# Side-chain swaps in a nanobody against a clostridial acylphosphatase

Target, an acylphosphatase from Clostridia: MKIRKKLVFYGEVQGVGFRYRAYYIAQSLDLAGWVYNRWDGNVEMEVEGEQTAITSLIARLKTAPFLRIDRVEQEEIPVKNESGFRVMD

Starting nanobody, numbered sequentially along the chain: QVQLQESGGGLVQAGGSLRLSCAASGITLRNNLLAWYRQTPGKQRERIAIINSEGRTRYVDSVKGRFTISRDDAKNTMYLQMNSLIPEDTAVYYCNLLDNSGGDGARFWGRGTQVTVSS

This is the structural model for those sequences.
């Protein structure tokens, strides 16, 4: 079943390769959406696909080297039926 | 070579004030996100205040209303004004610069300055 989530990653998450890691993981899991560096040094993401794939993305980001995720805010939002995952600048 | 140098730390009685400075060399503060962190022994460092290139700020609840972050890009220096200090503010304070201008960006850290608040 396809779902969509808005995520905010708090911590030492900018300047550490987070967005590119998220991009490659999302592509490998066939997830759609985008990832964006917020003005406050945190990272915002929307991700759409299978719930198990979204859970795997978050888990793999939490265990990634060189970054520190202190908190993840999650909110389920309406599906947009997008394709592809992109890094927004 | 990028260097961030904190100064202004020391011993102060509760209720007192300190002003920390962070001078940068080898990199401009202009257009970069700046932050103050603090760390107590045995804990991870905590980001307590941030200021972006446009002067927009955010603080953690424990320092809001007592601490003020500011930047002077012409002097290439960032500041933390700390008022109404309490013993729980005792920590090593670090300045941090996030440069997002090159690809994935880079983080730079100062060496830290000790602040000790006695009761």
């Amino acid at each position: 079943m396809k779902i969509r989530k808005k995520l905010v990653f708090y911590g030492e998450v900018q300047g550490v390769g987070f967005r590119y890691r998220a991009y490659y993981i999302a592509q490998s899991l066939d997830l759609a959406g985008w990832v964006y560096n917020r003005w406050d040094g945190n990272v915002e993401m929307e991700v759409e696909g299978e719930q198990t794939a979204i859970t795997s993305l978050i888990a793999r980001l939490k265990t990634a080297p060189f970054l520190r995720i202190d908190r993840v805010e999650q909110e389920e939002i309406p599906v947009k039926n997008e394709s592809g995952f992109r890094v927004m600048d | 070579q990028v260097q961030l140098q904190e100064s202004g730390g020391g011993l102060v009685q509760a209720g007192g004030s300190l002003r920390l400075s962070c001078a940068a060399s080898g990199i401009t503060l202009r257009n970069n996100l700046l932050a103050w962190y603090r760390q107590t022994p045995g804990k991870q460092r905590e980001r307590i205040a941030i200021i972006n290139s446009e002067g927009r700020t955010r603080y953690v609840d424990s320092v809001k209303g007592r601490f003020t972050i500011s930047r002077d890009d012409a002097k290439n220096t960032m500041y933390l004004q700390m008022n109404s200090l309490i013993p729980e503010d005792t920590a090593v304070y670090y300045c941090n610069l996030l440069d997002n201008s090159g690809g994935d960006g880079a983080r730079f850290w100062g060496r830290g300055t000790q602040v000790t608040v006695s009761s």

All structures and binding outcomes here were predicted by computer rather than measured.

## Step 1: Gly105 to Ser

Swapping Gly105 to Ser in the nanobody's CDR3 loop gave a design that badly underperformed its parent, the starting sequence, in silico. The glycine had only grazed target Gly15, yet with serine no reliable binding arrangement emerged. Glycine allows backbone angles that other residues disfavor, so its value may have lain in shaping the loop.

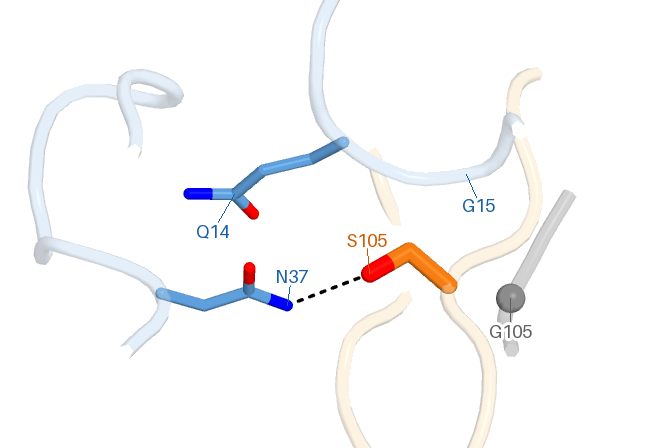
Gly105 to Ser near target Gln14, Gly15 and Asn37, with the old side chain gray, the new one orange and target residues blue. Only one of the repeated predictions is pictured each time, with dashes for its possible hydrogen bonds; some don't hold up in repeat predictions, and the text doesn't count them.

## Step 2: Gly105 to Leu

Gly105 to Leu also underperformed the parent by a wide margin in silico. The light touch on target Gly15 gave way to an uncertain placement of the whole nanobody. That a small polar side chain and a larger nonpolar one fared alike suggested that polarity was not the issue.

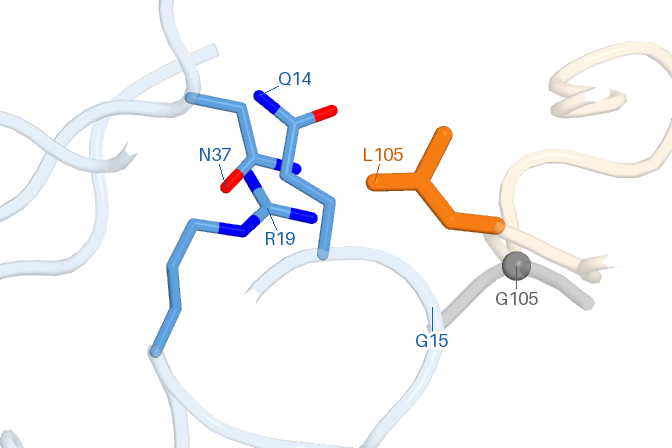
Gly105 to Leu near target Gln14, Gly15, Arg19 and Asn37.

## Step 3: Ile50 to Arg

With Ile50 to Arg in CDR2, the design severely underperformed in silico. Isoleucine had rested against target Trp39 and Asp40, whereas the variant could not be placed with confidence. Arginine might seem a natural partner for Asp40, but the nanobody's Arg58 already formed a salt bridge there. A second long, positive side chain may have crowded the site.

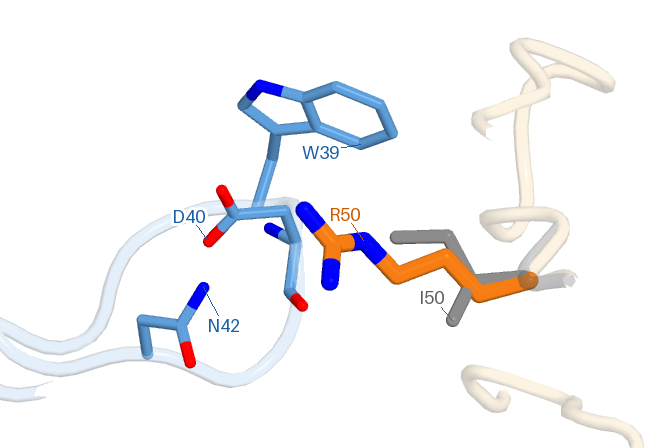
Ile50 to Arg, overlaid on the parent's pose, with target Trp39, Asp40 and Asn42.

## Step 4: Arg56 to Thr and Asp104 to Gly

Together, Arg56 to Thr and Asp104 to Gly greatly underperformed the parent in silico. Arg56 in CDR2 had lain against target Trp39. Asp104 in CDR3 had hydrogen-bonded to the backbone of target Gly17 and packed against Gly17 and Tyr20. Shortening both side chains left no dependable pose, and either loss could have been responsible.

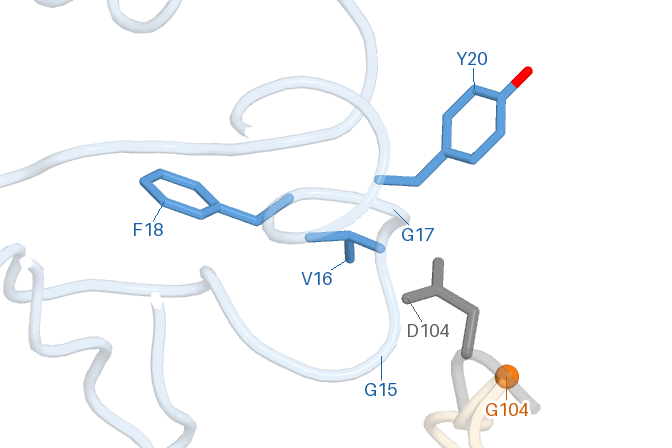
Asp104 to Gly beside target Gly15, Val16, Gly17, Phe18 and Tyr20.

## Step 5: Arg107 to Asn

Arg107 to Asn in CDR3 outperformed the parent in silico and was carried forward. Arginine had packed against target Glu12 and hydrogen-bonded to the backbone of target Gln14. Asparagine kept a bond to that backbone, while the nanobody's framework Arg45, already salt-bridged to Glu12, now packed against it too. The shorter side chain plausibly supplied the useful bond while leaving Arg45 more room.

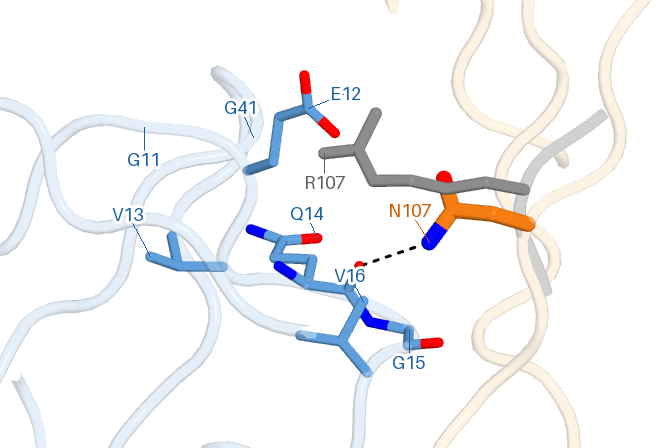
Arg107 to Asn beside the target stretch from Gly11 to Val16, and Gly41.

## Step 6: Leu33 to Ile and Asn52 to Thr

The pairing of Leu33 to Ile with Asn52 to Thr underperformed the new parent heavily in silico. Leu33 in CDR1 had brushed target Gln14, Trp39, Asp40 and Gly41, and Asn52 in CDR2 had leaned on Trp39. The variant had no convincing pose. Both replacements branch close to the backbone, which may have altered the fit around Trp39, though their effects could not be separated.

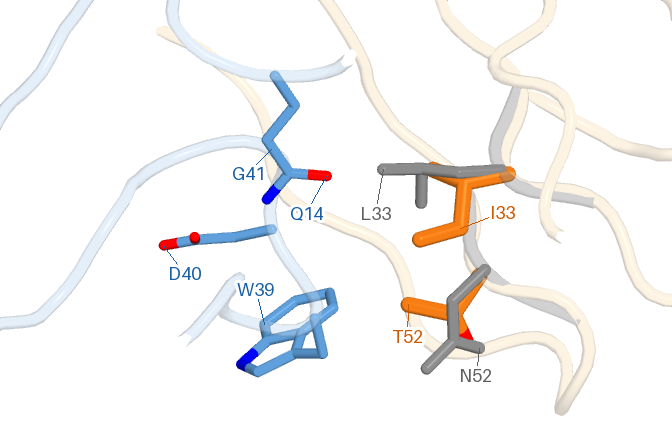
Leu33 to Ile and Asn52 to Thr, overlaid on the parent's pose, with target Gln14, Trp39, Asp40 and Gly41.

## Step 7: Leu98 to Gln and Asp104 to Glu

In silico, Leu98 to Gln with Asp104 to Glu underperformed by a long way. In the parent's CDR3, Leu98 had packed against target Gln14, and Asp104 against target Gly17 and Tyr20. After the swaps, the complex was too uncertain to interpret. Glutamine made a nonpolar contact polar, and glutamate kept the charge but extended it by one carbon. Either might have spoiled a close fit.

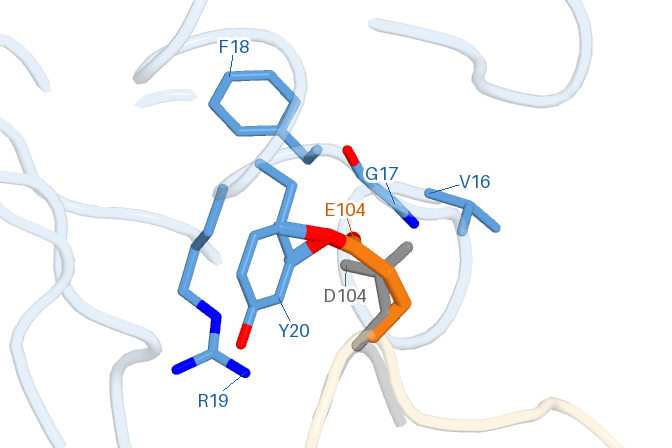
Asp104 to Glu beside target Val16, Gly17, Phe18, Arg19 and Tyr20.

## Step 8: Leu33 to Pro and Asn107 to Ile

A design carrying Leu33 to Pro and Asn107 to Ile sharply underperformed the parent in silico. No trustworthy pose replaced the one in which Leu33 skimmed the target around Trp39 and Asn107 bonded to the backbone of target Gln14. Proline restricts the backbone and lacks an amide hydrogen, while isoleucine's side chain cannot hydrogen-bond, so both were plausible causes.

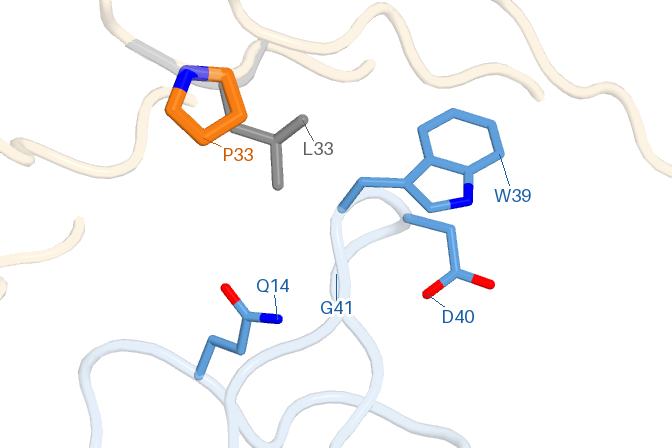
Leu33 to Pro, overlaid on the parent's pose, with target Gln14, Trp39, Asp40 and Gly41.

## Step 9: Ala106 to Ser and Asn107 to Ala

Ala106 to Ser with Asn107 to Ala roughly matched the parent in silico, and the parent was kept. Serine grazed target Gly15 just as alanine had. Position 107 lost its bond to target Gln14 but formed a backbone-to-backbone hydrogen bond with Gly15. Elsewhere, the nanobody's Leu33 settled against target Trp39, and its Trp109 against target Glu12. These gains may have offset the loss, so asparagine was apparently not indispensable.

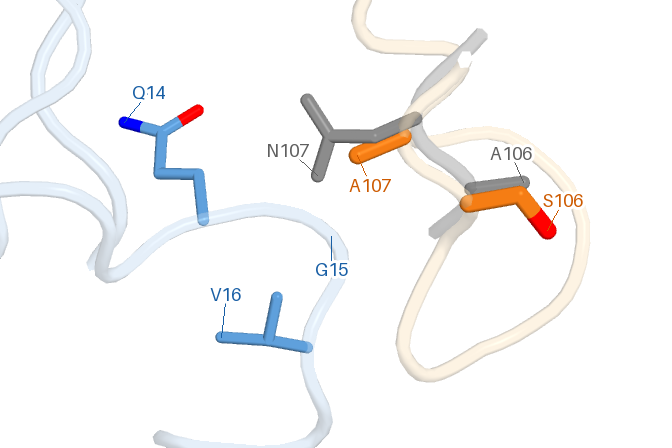
Asn107 to Ala and Ala106 to Ser near target Gln14, Gly15 and Val16.

## Step 10: Leu33 to Ser

On its own, Leu33 to Ser drastically underperformed in silico. Leucine's contacts with target Gln14, Trp39, Asp40 and Gly41 had all been faint, but the serine variant found no reliable pose. Leucine may have filled space between the surrounding loops in a way that a small polar residue could not.

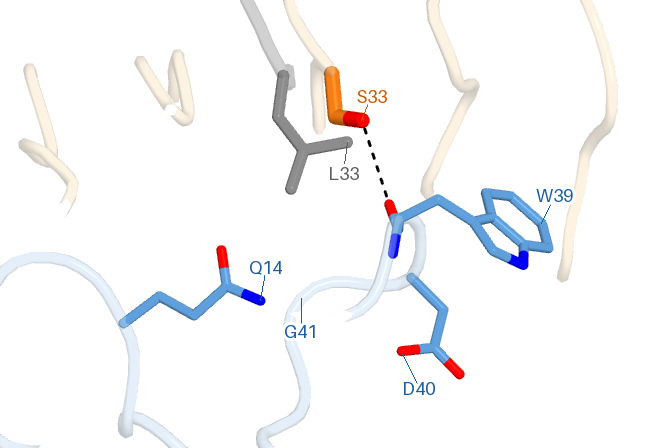
Leu33 to Ser near target Gln14, Trp39, Asp40 and Gly41.

## Step 11: Leu33 to Tyr

Leu33 to Tyr likewise underperformed the parent by a large margin in silico. An aromatic ring could in principle have built on leucine's slight contact with target Trp39, but the nanobody's placement became uncertain. With both smaller and larger residues faring poorly, the position seemed to need leucine's particular size and nonpolar shape.

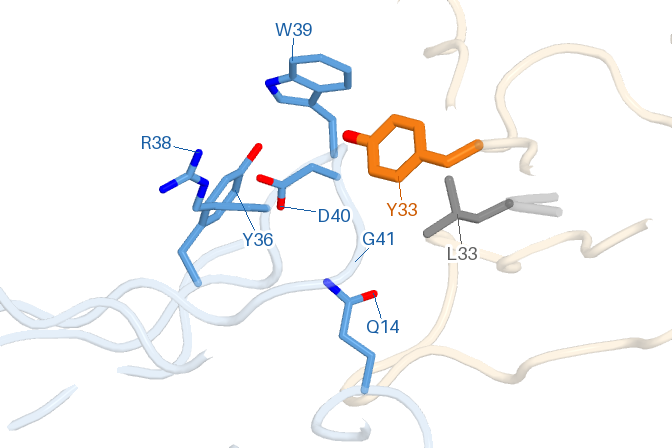
Leu33 to Tyr near target Gln14, Tyr36, Arg38, Trp39, Asp40 and Gly41.

## Step 12: Arg56 to Ile

The single swap Arg56 to Ile strongly underperformed in silico. The CDR2 arginine had packed against target Trp39, and no credible pose remained without it. Arginine's flat, charged tip can lie against an aromatic ring, which neither isoleucine nor the threonine of step 4 can imitate. Its reach or charge probably mattered more than simple hydrophobicity.

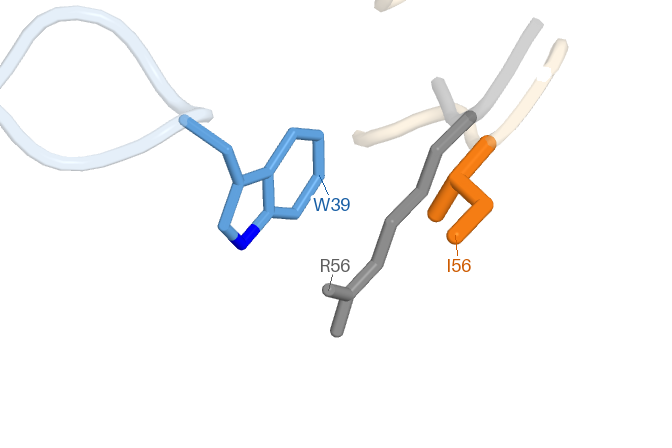
Arg56 to Ile beside target Trp39.

## Step 13: Asn100 to Tyr and Asp104 to Asn

Combining Asn100 to Tyr with Asp104 to Asn produced a design that underperformed severely in silico. In the parent's CDR3, Asn100 had hydrogen-bonded to target Gln14 and Asn37, and Asp104 had sat against target Gly17 and Tyr20. The variant could not be positioned reliably. The cause could have been the bulky ring at 100, the lost negative charge at 104, or both.

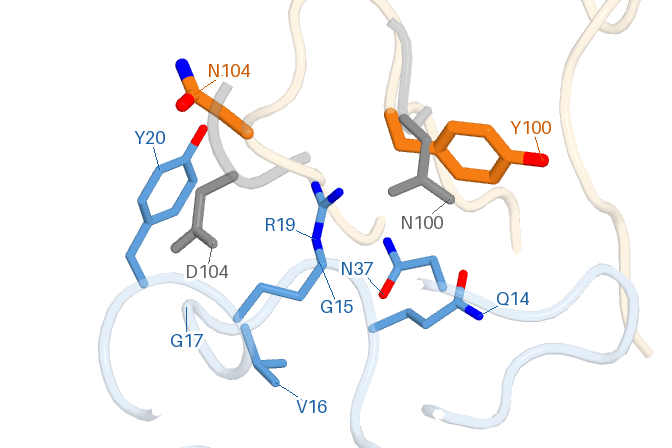
Asp104 to Asn and Asn100 to Tyr, overlaid on the parent's pose, with target Gln14 to Gly17, Arg19, Tyr20 and Asn37.

## Step 14: Asp104 to Arg and Asn107 to Gly

Asp104 to Arg with Asn107 to Gly greatly underperformed the parent in silico. The parent's packing on target Gly17 and Tyr20 and its bond to target Gln14 gave way to an ill-defined complex. Reversing the charge at 104 near target Arg19 may have caused repulsion, while glycine at 107 may have loosened the loop.

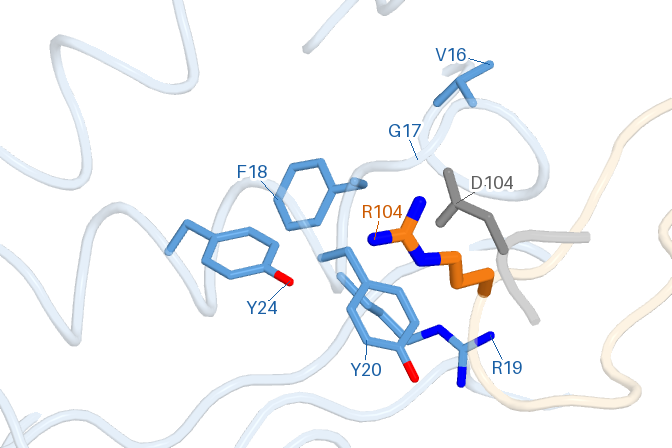
Asp104 to Arg near target Val16 to Tyr20, and Tyr24.

## Step 15: Gly103 to Ser and Gly105 to Arg

Gly103 to Ser with Gly105 to Arg, both in CDR3, underperformed in silico, though not drastically. The backbone of Gly103 had hydrogen-bonded to target Arg19, which serine only brushed. Arg105 grazed target Gly15 as glycine had. The nanobody's Asn100 lost its bond to target Gln14, while its Leu33 gained packing on target Trp39.

The lost bonds may explain the decline. Because a pose survived with arginine at 105, bulk alone did not account for steps 1 and 2.

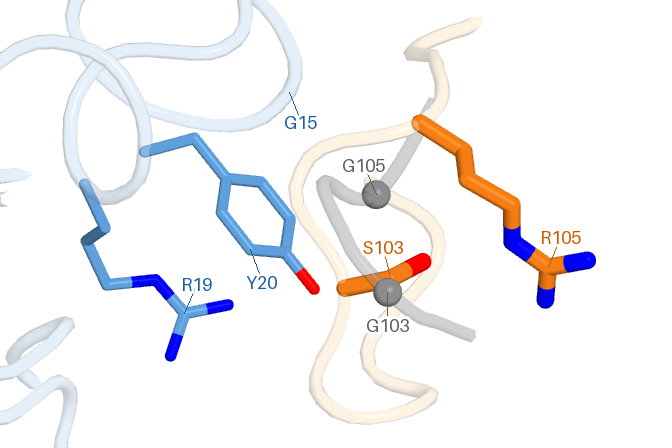
Gly103 to Ser and Gly105 to Arg near target Gly15, Arg19 and Tyr20.

## Step 16: Asn100 to Arg and Ala106 to Ile

With Asn100 to Arg and Ala106 to Ile, the design outperformed the parent in silico and replaced it. Position 100 traded its hydrogen bonds with target Gln14 and Asn37 for glancing contacts with target Gln14, Arg38 and Trp39. Ile106, like alanine, only skimmed target Gly15.

The gains appeared at the nanobody's unchanged Asp104, which added a backbone-to-backbone hydrogen bond with Gly15 and a salt bridge with target Arg19. The swaps may have reseated CDR3 so that this aspartate engaged better, but neither could be credited individually.

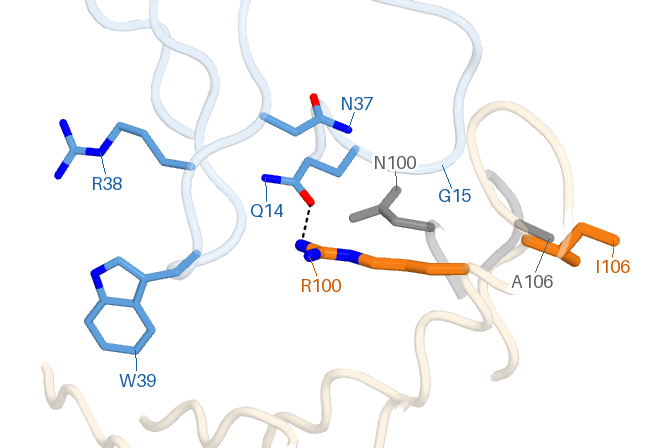
Asn100 to Arg and Ala106 to Ile near target Gln14, Gly15, Asn37, Arg38 and Trp39.

## Step 17: Arg100 to Phe

Arg100 to Phe underperformed the new parent by a wide margin in silico. Arginine had lightly touched target Gln14, Arg38 and Trp39, and phenylalanine just as lightly touched Gln14 and Asn37. So small a change in contacts did not explain the drop. Taken with the tyrosine of step 13, it hinted that a rigid ring suited this position less than a polar, nonaromatic side chain.

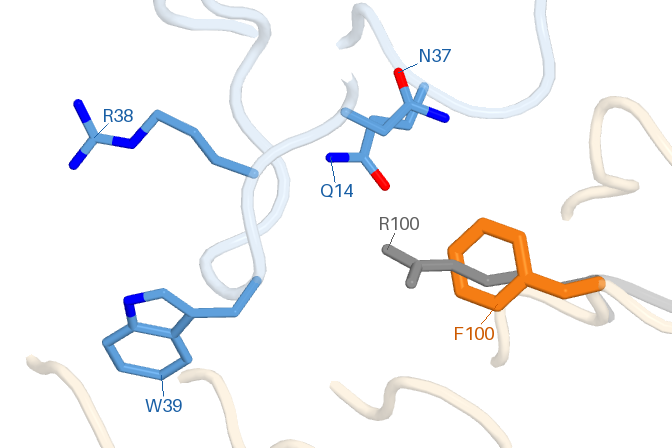
Arg100 to Phe near target Gln14, Asn37, Arg38 and Trp39.

## Step 18: Arg30 to Ser and Glu54 to Arg

Arg30 to Ser in CDR1 with Glu54 to Arg in CDR2 performed on a par with the parent in silico, and neither swap was kept. These positions made no consistent contact with the target before or after, which probably explained why changing their charges mattered so little.

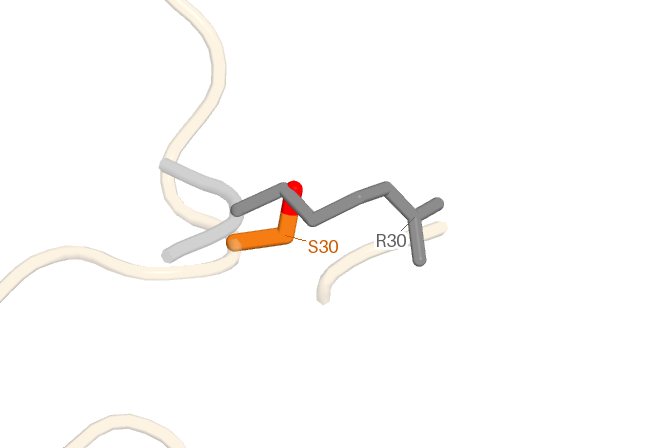
Arg30 to Ser, with no target residue close enough to be drawn.

## The resulting design

The best design came from step 16 and carried Asn100 to Arg, Ala106 to Ile and Arg107 to Asn. It far outperformed the starting nanobody in silico, although its interface was predicted with only moderate confidence.

Its sequence: QVQLQESGGGLVQAGGSLRLSCAASGITLRNNLLAWYRQTPGKQRERIAIINSEGRTRYVDSVKGRFTISRDDAKNTMYLQMNSLIPEDTAVYYCNLLDRSGGDGINFWGRGTQVTVSS

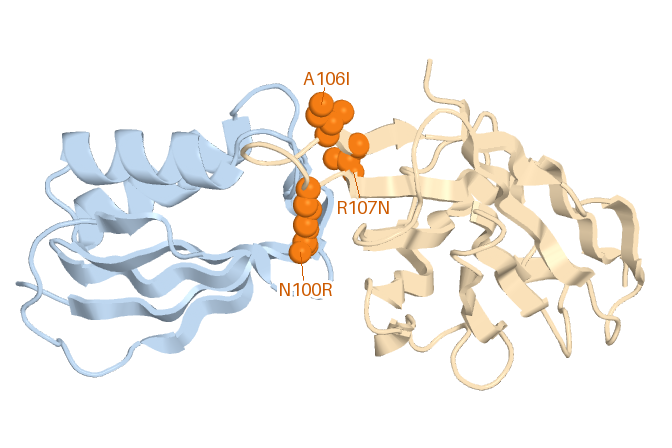
The whole complex, with the target pale blue, the nanobody pale orange and side chains that differ from the start as orange spheres.

## What the predictions favored against this target

Along the target's Gln14 to Tyr20 stretch, the predictions favored short polar side chains that could reach exposed backbone. The nanobody's Asp104 hydrogen-bonded to target Gly15, Val16 and Gly17, formed a salt bridge with Arg19 and packed against Tyr20. Every design that replaced it fared badly, although each carried a second swap. At target Gln14, the nanobody's Asn107 bonded to the backbone and its Leu98 supplied nonpolar packing.

Around target Trp39 and Asp40, the predictions favored the original CDR2. Asn52, Arg56 and Arg58 lay against the tryptophan, Ile50 packed against the aspartate, and Arg58 paired with its charge.

The nanobody's framework supplied further contacts, none tested by a swap. Arg45 formed a salt bridge with target Glu12, Tyr37 packed against that same residue, Arg47 hydrogen-bonded to target Gly11 and Asn42, and Gln44 rested on target Arg68.

On the nanobody, the predictions favored keeping Leu33 and Gly105 despite their faint contacts, and pairing Arg100 with Ile106. They argued against arginine at 50, a short branched residue at 56, an aromatic ring at 100 and replacing the CDR3 glycines at 103 and 105.